The target is crystal protein ET79 from Azospirillum ramasamyi, possibly a single domain of it: MLMSFIFCFKLKSLIAQRRNEMASRSTLIKFQNETSVTLTLNYVTLQHGIWTDNMYPPQTIPPGGNASFQAESNGFMTGDQGTVQYLAGSEGIVELDFDNPFSGGNSYGGSAPKNYHLNWSGGGGNNATVVFTLTPASA

The starting binder is a nanobody, numbered sequentially along its chain: QVQLQESGGGLVQAGGSLRLSCVASGRTPGVYIDVWFRQAPGKERKFVAAIQGLRTEYAESVKGRFTISRDNAKNTVHLQMNSLKPEDTAVYYCHSQDAYTGKEYWGKGTQVTVSS

Computed backbone of the complex, before any changes:
Amino acid sequence: MLMSFIFCFKLKSLIAQRRNEMASRSTLIKFQNETSVTLTLNYVTLQHGIWTDNMYPPQTIPPGGNASFQAESNGFMTGDQGTVQYLAGSEGIVELDFDNPFSGGNSYGGSAPKNYHLNWSGGGGNNATVVFTLTPASA
Amino acid sequence: QVQLQESGGGLVQAGGSLRLSCVASGRTPGVYIDVWFRQAPGKERKFVAAIQGLRTEYAESVKGRFTISRDNAKNTVHLQMNSLKPEDTAVYYCHSQDAYTGKEYWGKGTQVTVSS
């Protein structure tokens, strides 16, 4: 949807008026590439929230490398929720899904191409840290 | 200073084809959602197609006839328009949104006219 509001000023004003009675939501995603292929960013979307400044998903993650990126809530009574996809060389799409809602428990998901496994751990709490790890499916 | 410049519009007979291009200049490398919109005289601007990475989306009225694509090396988005109909007549606008910050950029538009 491209009908934009200049909500940046209103969101900052609402946030400035809040005392410390409401915890912000954030999801720090650590993504470990334990494979021999370069991961190249394909797709990002946030259904809720914004990316934390200077903590964006990187364009590439080299073989054996890792990345850290963070989404955060951007309004009153909101969470962060999104999807990040990387191409695993020419072998297919790796998808990371996260949801840190204002109310209810956090949830995570994802998928990987046939020759890879994607696993994740952690991710509890309002200011969550979740680690996704991509590994080869065969030794 | 980011600028989007459309090209490739013109007059074409019904059933014909056109290929639109949108070149971005002054834009840092990044992840962008690139979109084509169109606006017929006296009507509201309507979504046509969008692309980010390998994912594409189309308005129902153009599915199977239009194809959006992106050439990252040239920082260019294309809209291949086949089997054109008089109802496709509109000004076509290139739009780009920074997927990280939400900042939006608009081109000035290019006229497409499909005669019967």

Every structure and effect described here is a computer prediction, not a measurement.

## Mutant 1: positions 53 and 95

The binder receives G to R at position 53 in CDR2 and H to Y at position 95 in CDR3. The starting design, the first parent, has no reliable pose, so neither old residue has known contacts. Engagement of the target is predicted to wane. The mutant also lacks a dependable placement, leaving the loss unexplained, and the parent stays.

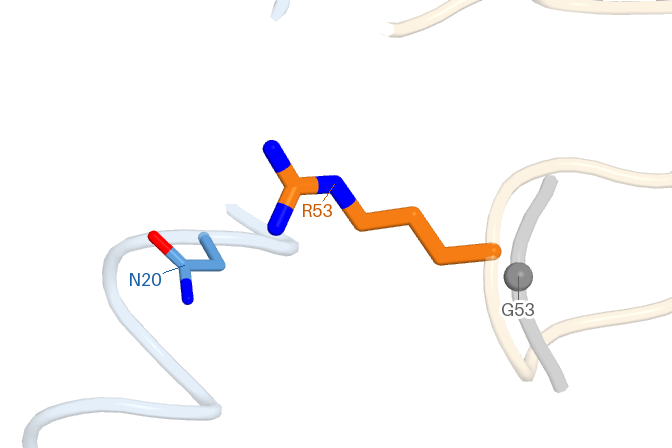
G to R at binder position 53 with target N20; close-ups show old side chains in gray, new ones in orange and target residues in blue. These views use one predicted model apiece and draw its polar contacts as dashes; a bond that most other predictions lack is treated as absent in the text.

## Mutant 2: positions 30, 53 and 100

Consider G to T at position 30 in CDR1, G to S at position 53 and Y to T at position 100 in CDR3, all without established partners. Together they tend to worsen predicted binding. These small hydroxyl side chains yield no trustworthy pose, and none is kept.

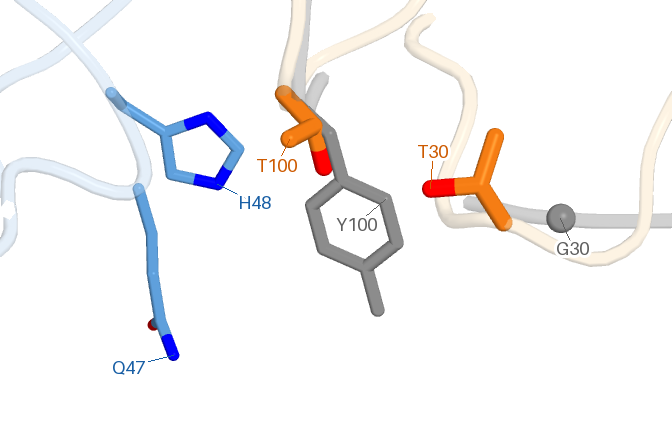
Y to T at position 100 and G to T at position 30, with target Q47 and H48.

## Mutant 3: positions 30 and 100

The same unplaced parent takes G to R at position 30 and Y to V at position 100. Computed binding comes out weaker than for the parent. The pose is still uncertain, so no contact accounts for the decline, and both replacements are dropped.

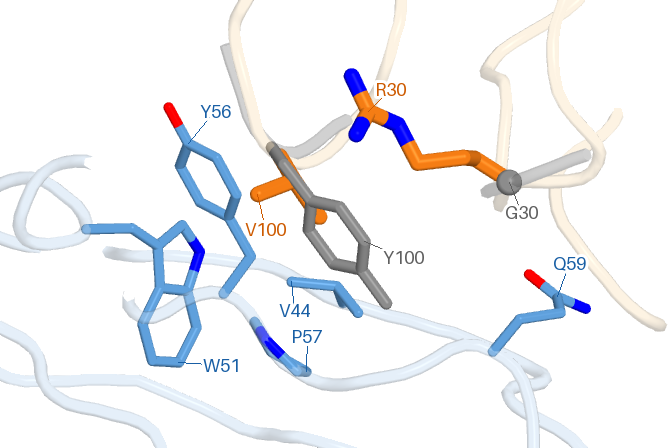
Y to V at position 100 and G to R at position 30, with target V44, W51, Y56, P57 and Q59.

## Mutant 4: positions 53 and 55

CDR2 receives G to M at position 53 and R to W at position 55, neither yet assigned a partner. Engagement is predicted to intensify, and this mutant becomes the parent.

A defined pose emerges. Binder M53 lies against target L41, N42 and Q59. Binder W55 rests on target N42 and Y43, and its backbone hydrogen-bonds to N42, including to that residue's main chain. Large, uncharged side chains plausibly suit this exposed strand by covering its surface, though their separate contributions are unknown.

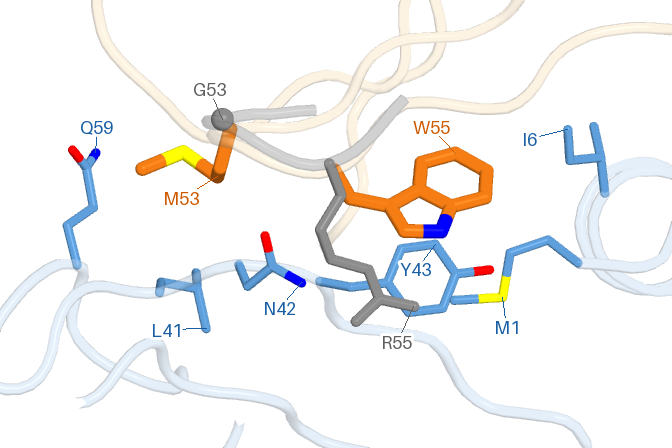
R to W at position 55 and G to M at position 53, with target L41, N42, Y43 and Q59.

## Mutant 5: positions 97 and 104

Consider Q to Y at position 97 and E to H at position 104, both in CDR3. Binder Q97 leans on target F9, while E104 touches and hydrogen-bonds to target S13. The pair tends to worsen predicted binding greatly, and the pose becomes unreliable. Added bulk near F9 or loss of the carboxylate's hydrogen bond could be responsible. The parent stays.

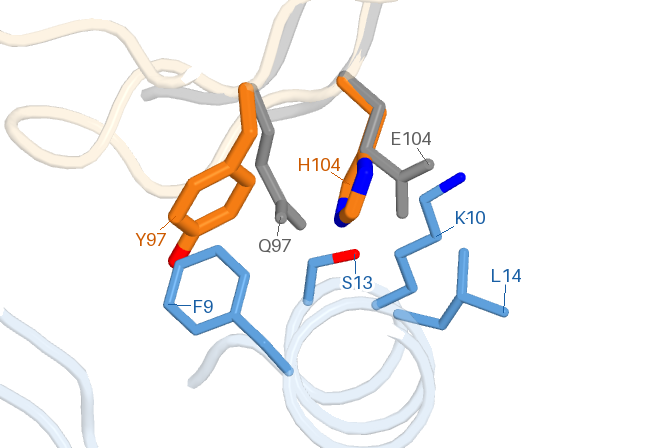
E to H at position 104 and Q to Y at position 97, with target F9, K10, S13 and L14.

## Mutant 6: positions 100 and 101

The replacements are Y to T at position 100 and T to S at position 101. Binder Y100 nestles against target loop residues W51, Y56 and P57 and hydrogen-bonds to the P57 backbone; T101 only grazes target A16. Modelled binding comes out far weaker than for the parent, which stays. No credible pose remains. The tyrosine is the likelier loss, since threonine has neither its broad ring nor its reach.

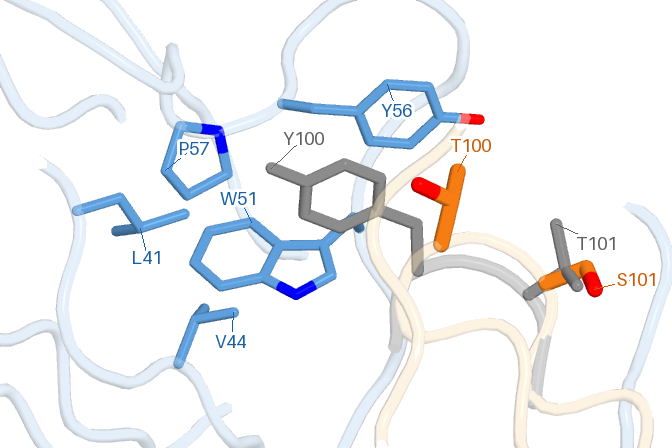
Y to T at position 100 and T to S at position 101, with target W51, Y56 and P57.

## Mutant 7: position 100

The sole replacement is Y to H at position 100, the binder's contact with target W51, Y56 and P57. Predicted engagement wanes sharply, and the parent stays. The pose is again uncertain, and here the effect belongs to one position. Histidine is aromatic but shorter and more polar, so it probably cannot both cover these rings and reach the P57 backbone.

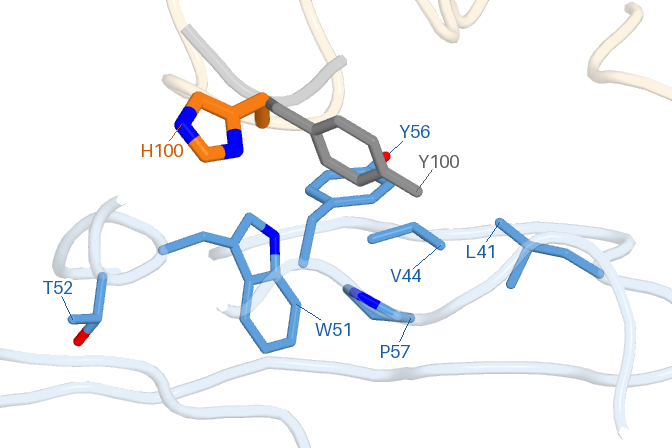
Y to H at position 100, with target L41, V44, W51, Y56 and P57.

## Mutant 8: positions 33, 54 and 100

Consider I to G at position 33, L to E at position 54 and Y to M at position 100. In CDR1, binder I33 touches target F9; L54 lies on target T40, N42 and L87; Y100 meets the loop around target P57. The combination tends to worsen computed binding severely, leaves no dependable pose and is discarded. Methionine lacks tyrosine's ring and hydroxyl, which may suffice as an explanation, but the other replacements also remove nonpolar surface.

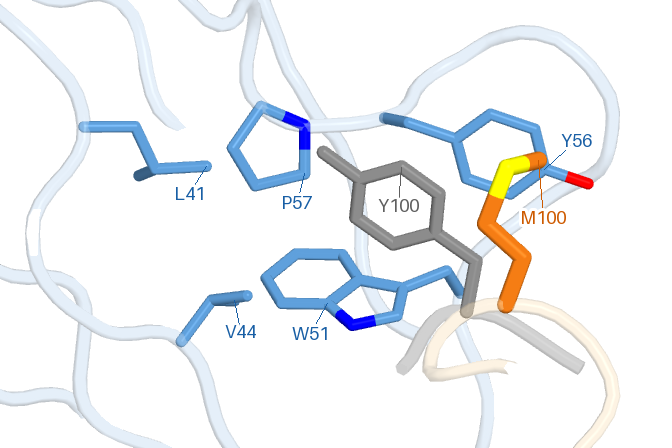
Y to M at position 100, with target L41, V44, W51, Y56 and P57.

## Mutant 9: positions 30, 53 and 54

This mutant combines G to S at position 30, M to W at position 53 and L to E at position 54. Binder G30 brushes target Q59, M53 covers target L41, N42 and Q59, and L54 adjoins target T40, N42 and L87. Predicted binding comes out much weaker than for the parent, which stays. The binder can no longer be placed with confidence. Tryptophan may crowd the strand, or glutamate may bring an unpaired charge beside target L87.

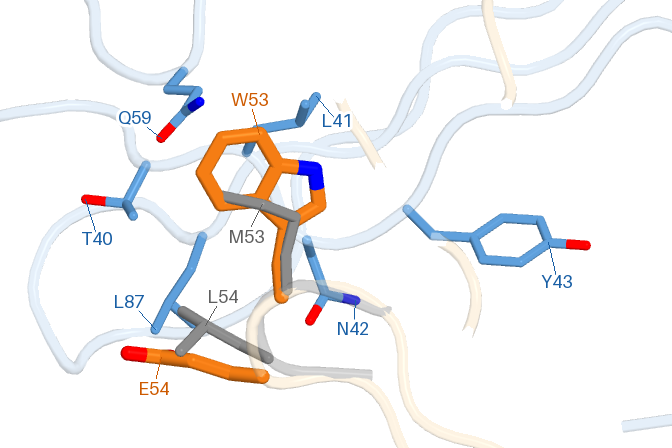
M to W at position 53 and L to E at position 54, with target T40, L41, N42, Q59 and L87.

## Mutant 10: position 33

The only replacement is I to L at position 33, where the binder rests against target F9. Engagement is predicted to intensify greatly, and this mutant becomes the parent.

The pose shifts, and L33 keeps no consistent contact with the target, so its own contacts do not explain the gain. Moving the side chain's branch away from the backbone may let the binder's loops settle differently.

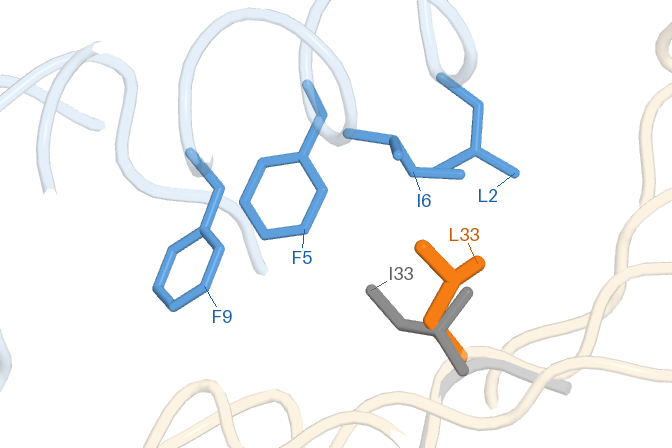
I to L at position 33, with target L2, F5, I6 and F9.

## Mutant 11: positions 54, 102 and 104

Consider L to M at position 54, G to E at position 102 and E to D at position 104. Binder L54 now touches just target L87, while G102 and E104 in CDR3 have no lasting partners. The set tends to worsen predicted binding greatly and is dropped. With no reliable pose, the cause is unclear; a changed fit at L87 and a disturbed CDR3 shape are both possible.

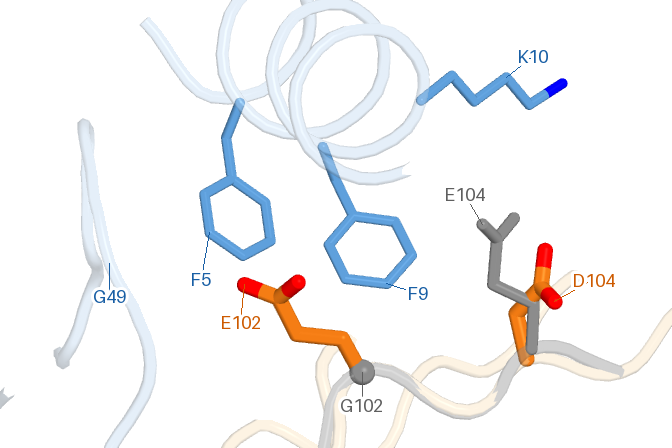
E to D at position 104 and G to E at position 102, with target F5, F9, K10 and G49.

## Mutant 12: positions 33 and 102

The binder takes L to E at position 33 and G to S at position 102, neither old residue being in regular contact with the target. Modelled binding comes out stronger than for the parent, and both replacements carry forward. Binder E33 only skims target Y43 and S102 has no stable partner, so the contacts explain little. Position 33 apparently does not need a hydrophobic side chain.

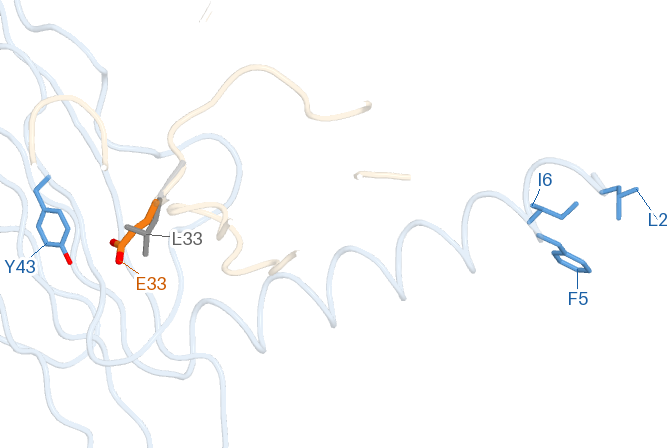
L to E at position 33, with target L2, F5, I6 and Y43.

## Mutant 13: positions 30, 31 and 100

The replacements are G to A at position 30, V to L at position 31 and Y to H at position 100. Binder G30 grazes target Q59, V31 in CDR1 sits on target L41 and Q59, and Y100 retains its contacts with target W51, Y56 and P57. Predicted engagement wanes steeply, and the parent stays.

In a shifted pose, A30 has no steady partner and L31 meets target V44 instead. H100 still touches target W51 and Y56 but loses P57, hydrogen bond included. This fits the earlier inference that histidine is too short, though the CDR1 replacements may contribute.

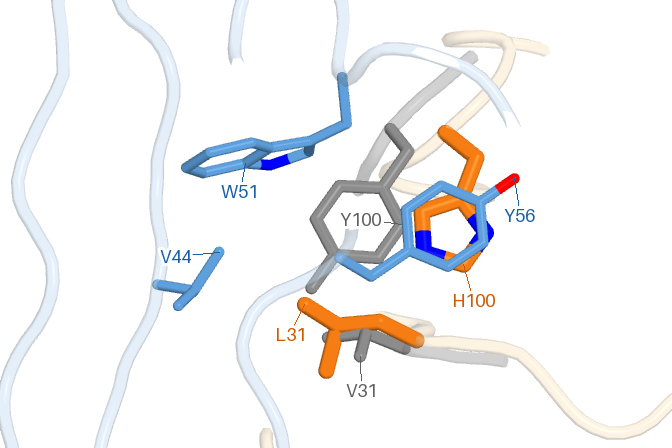
Y to H at position 100 and V to L at position 31, with target V44, W51 and Y56.

## Mutant 14: positions 30, 31 and 54

Consider G to S at position 30, V to Y at position 31 and L to T at position 54. Binder G30 lightly touches target Q59, V31 contacts target L41 and Q59, and L54 again lies on target T40, N42 and L87. Together the replacements tend to improve predicted binding, making this the parent.

Binder Y31 spans target L41, V44 and Q59 and hydrogen-bonds to the backbone of N42 and Y43. The S30 backbone bonds to target Q59, while T54 bonds to target N42 through both backbone and side chain. Binder M53 leaves L41 and Q59 and takes over the main-chain pairing with N42 from W55, and Y100 gains contact with L41. Satisfying the strand's polar groups while covering its nonpolar side chains probably helps, though no replacement is tested alone.

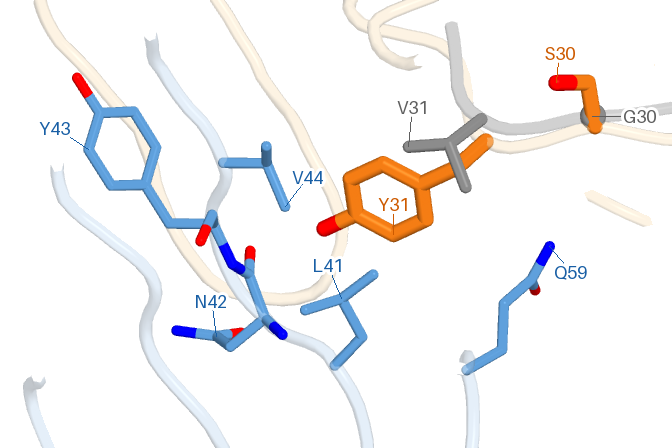
V to Y at position 31 and G to S at position 30, with target L41, N42, Y43, V44 and Q59.

## Mutant 15: positions 31, 53 and 99

This mutant has Y to V at position 31, M to G at position 53 and A to V at position 99. Binder Y31 covers and hydrogen-bonds to the target strand, M53 pairs with target N42, and A99 in CDR3 brushes target V44 and W51. Computed binding comes out far weaker than for the parent, which stays.

V31 makes only glancing contact with target L41 and Q59, as does G53 with N42, and their hydrogen bonds vanish. Binder Y100 also loses L41. New packing by V99 on target V44 and T54 on N42 seemingly cannot compensate.

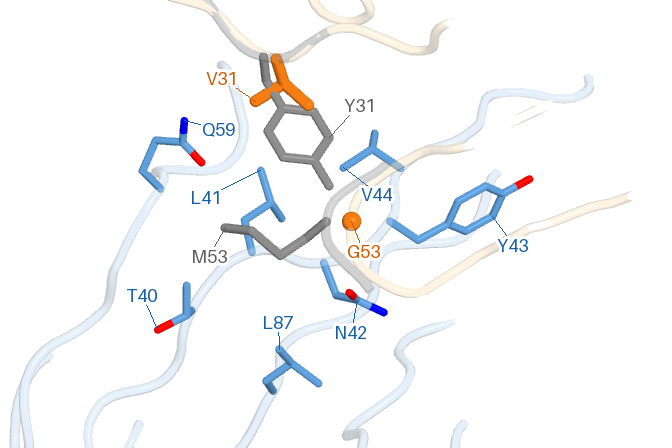
Y to V at position 31 and M to G at position 53, with target L41, N42, Y43, V44 and Q59.

## Mutant 16: positions 31 and 100

The replacements are Y to P at position 31 and Y to N at position 100. Binder Y31 lies across target L41, V44 and Q59, Y100 meets target L41, Y56 and P57, and both hydrogen-bond to target backbone. Engagement is predicted to wane drastically, and the parent stays. No reliable pose survives, probably because neither short side chain can match tyrosine's coverage and reach.

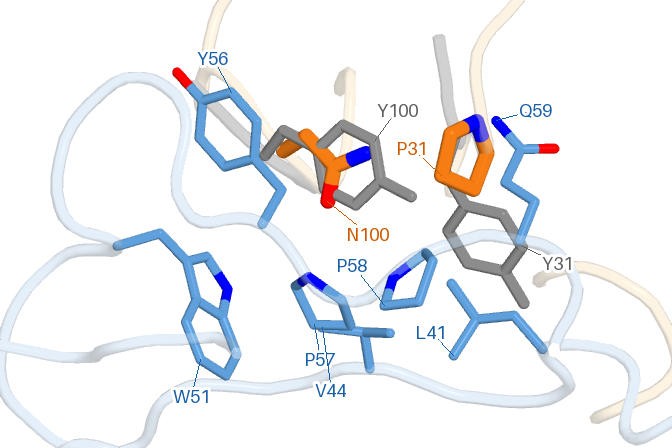
Y to N at position 100 and Y to P at position 31, with target L41, V44, Y56, P57 and Q59.

## The resulting design

The best design overall is mutant 14, with a confidently modelled interface and far stronger predicted binding than the start. It carries S30, Y31, E33, M53, T54, W55 and S102 as replacements.

Its sequence is: QVQLQESGGGLVQAGGSLRLSCVASGRTPSYYEDVWFRQAPGKERKFVAAIQMTWTEYAESVKGRFTISRDNAKNTVHLQMNSLKPEDTAVYYCHSQDAYTSKEYWGKGTQVTVSS

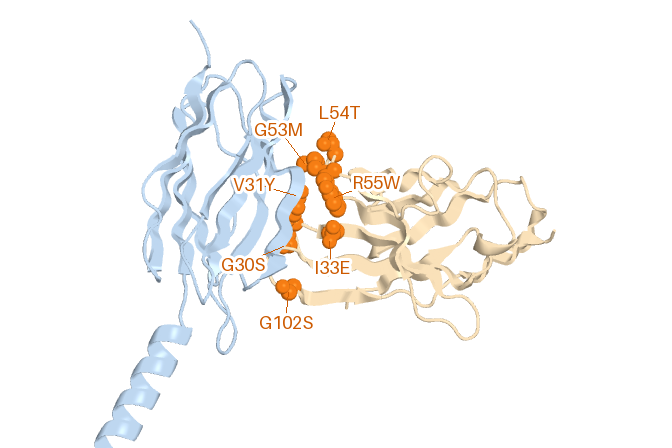
The whole final complex, with the target pale blue, the binder pale orange and side chains that differ from the start as orange spheres.

The predictions favor a binder that covers the target strand from L41 to V44 and the neighboring loop from Y56 to Q59 while hydrogen-bonding to their backbones. Tyrosine suits binder positions 31 and 100, offering a ring for packing and a hydroxyl for exposed main-chain groups. The evidence is firmest at position 100, where every mutant lacking tyrosine fares worse.

In CDR2, the favored arrangement has methionine at 53 against target N42, a small hydrogen-bonding threonine at 54 and tryptophan at 55 on target Y43. The original Q52 also rests on Y43 and bonds to the backbone of target V44. Serine fits position 30, whose backbone meets target Q59. Position 33 seems to act indirectly, with leucine preferred to isoleucine and glutamate accepted.

The predictions argue against shortening either tyrosine. Glycine or tryptophan at 53 and glutamate at 54 also look unpromising, although these are tested only alongside other replacements.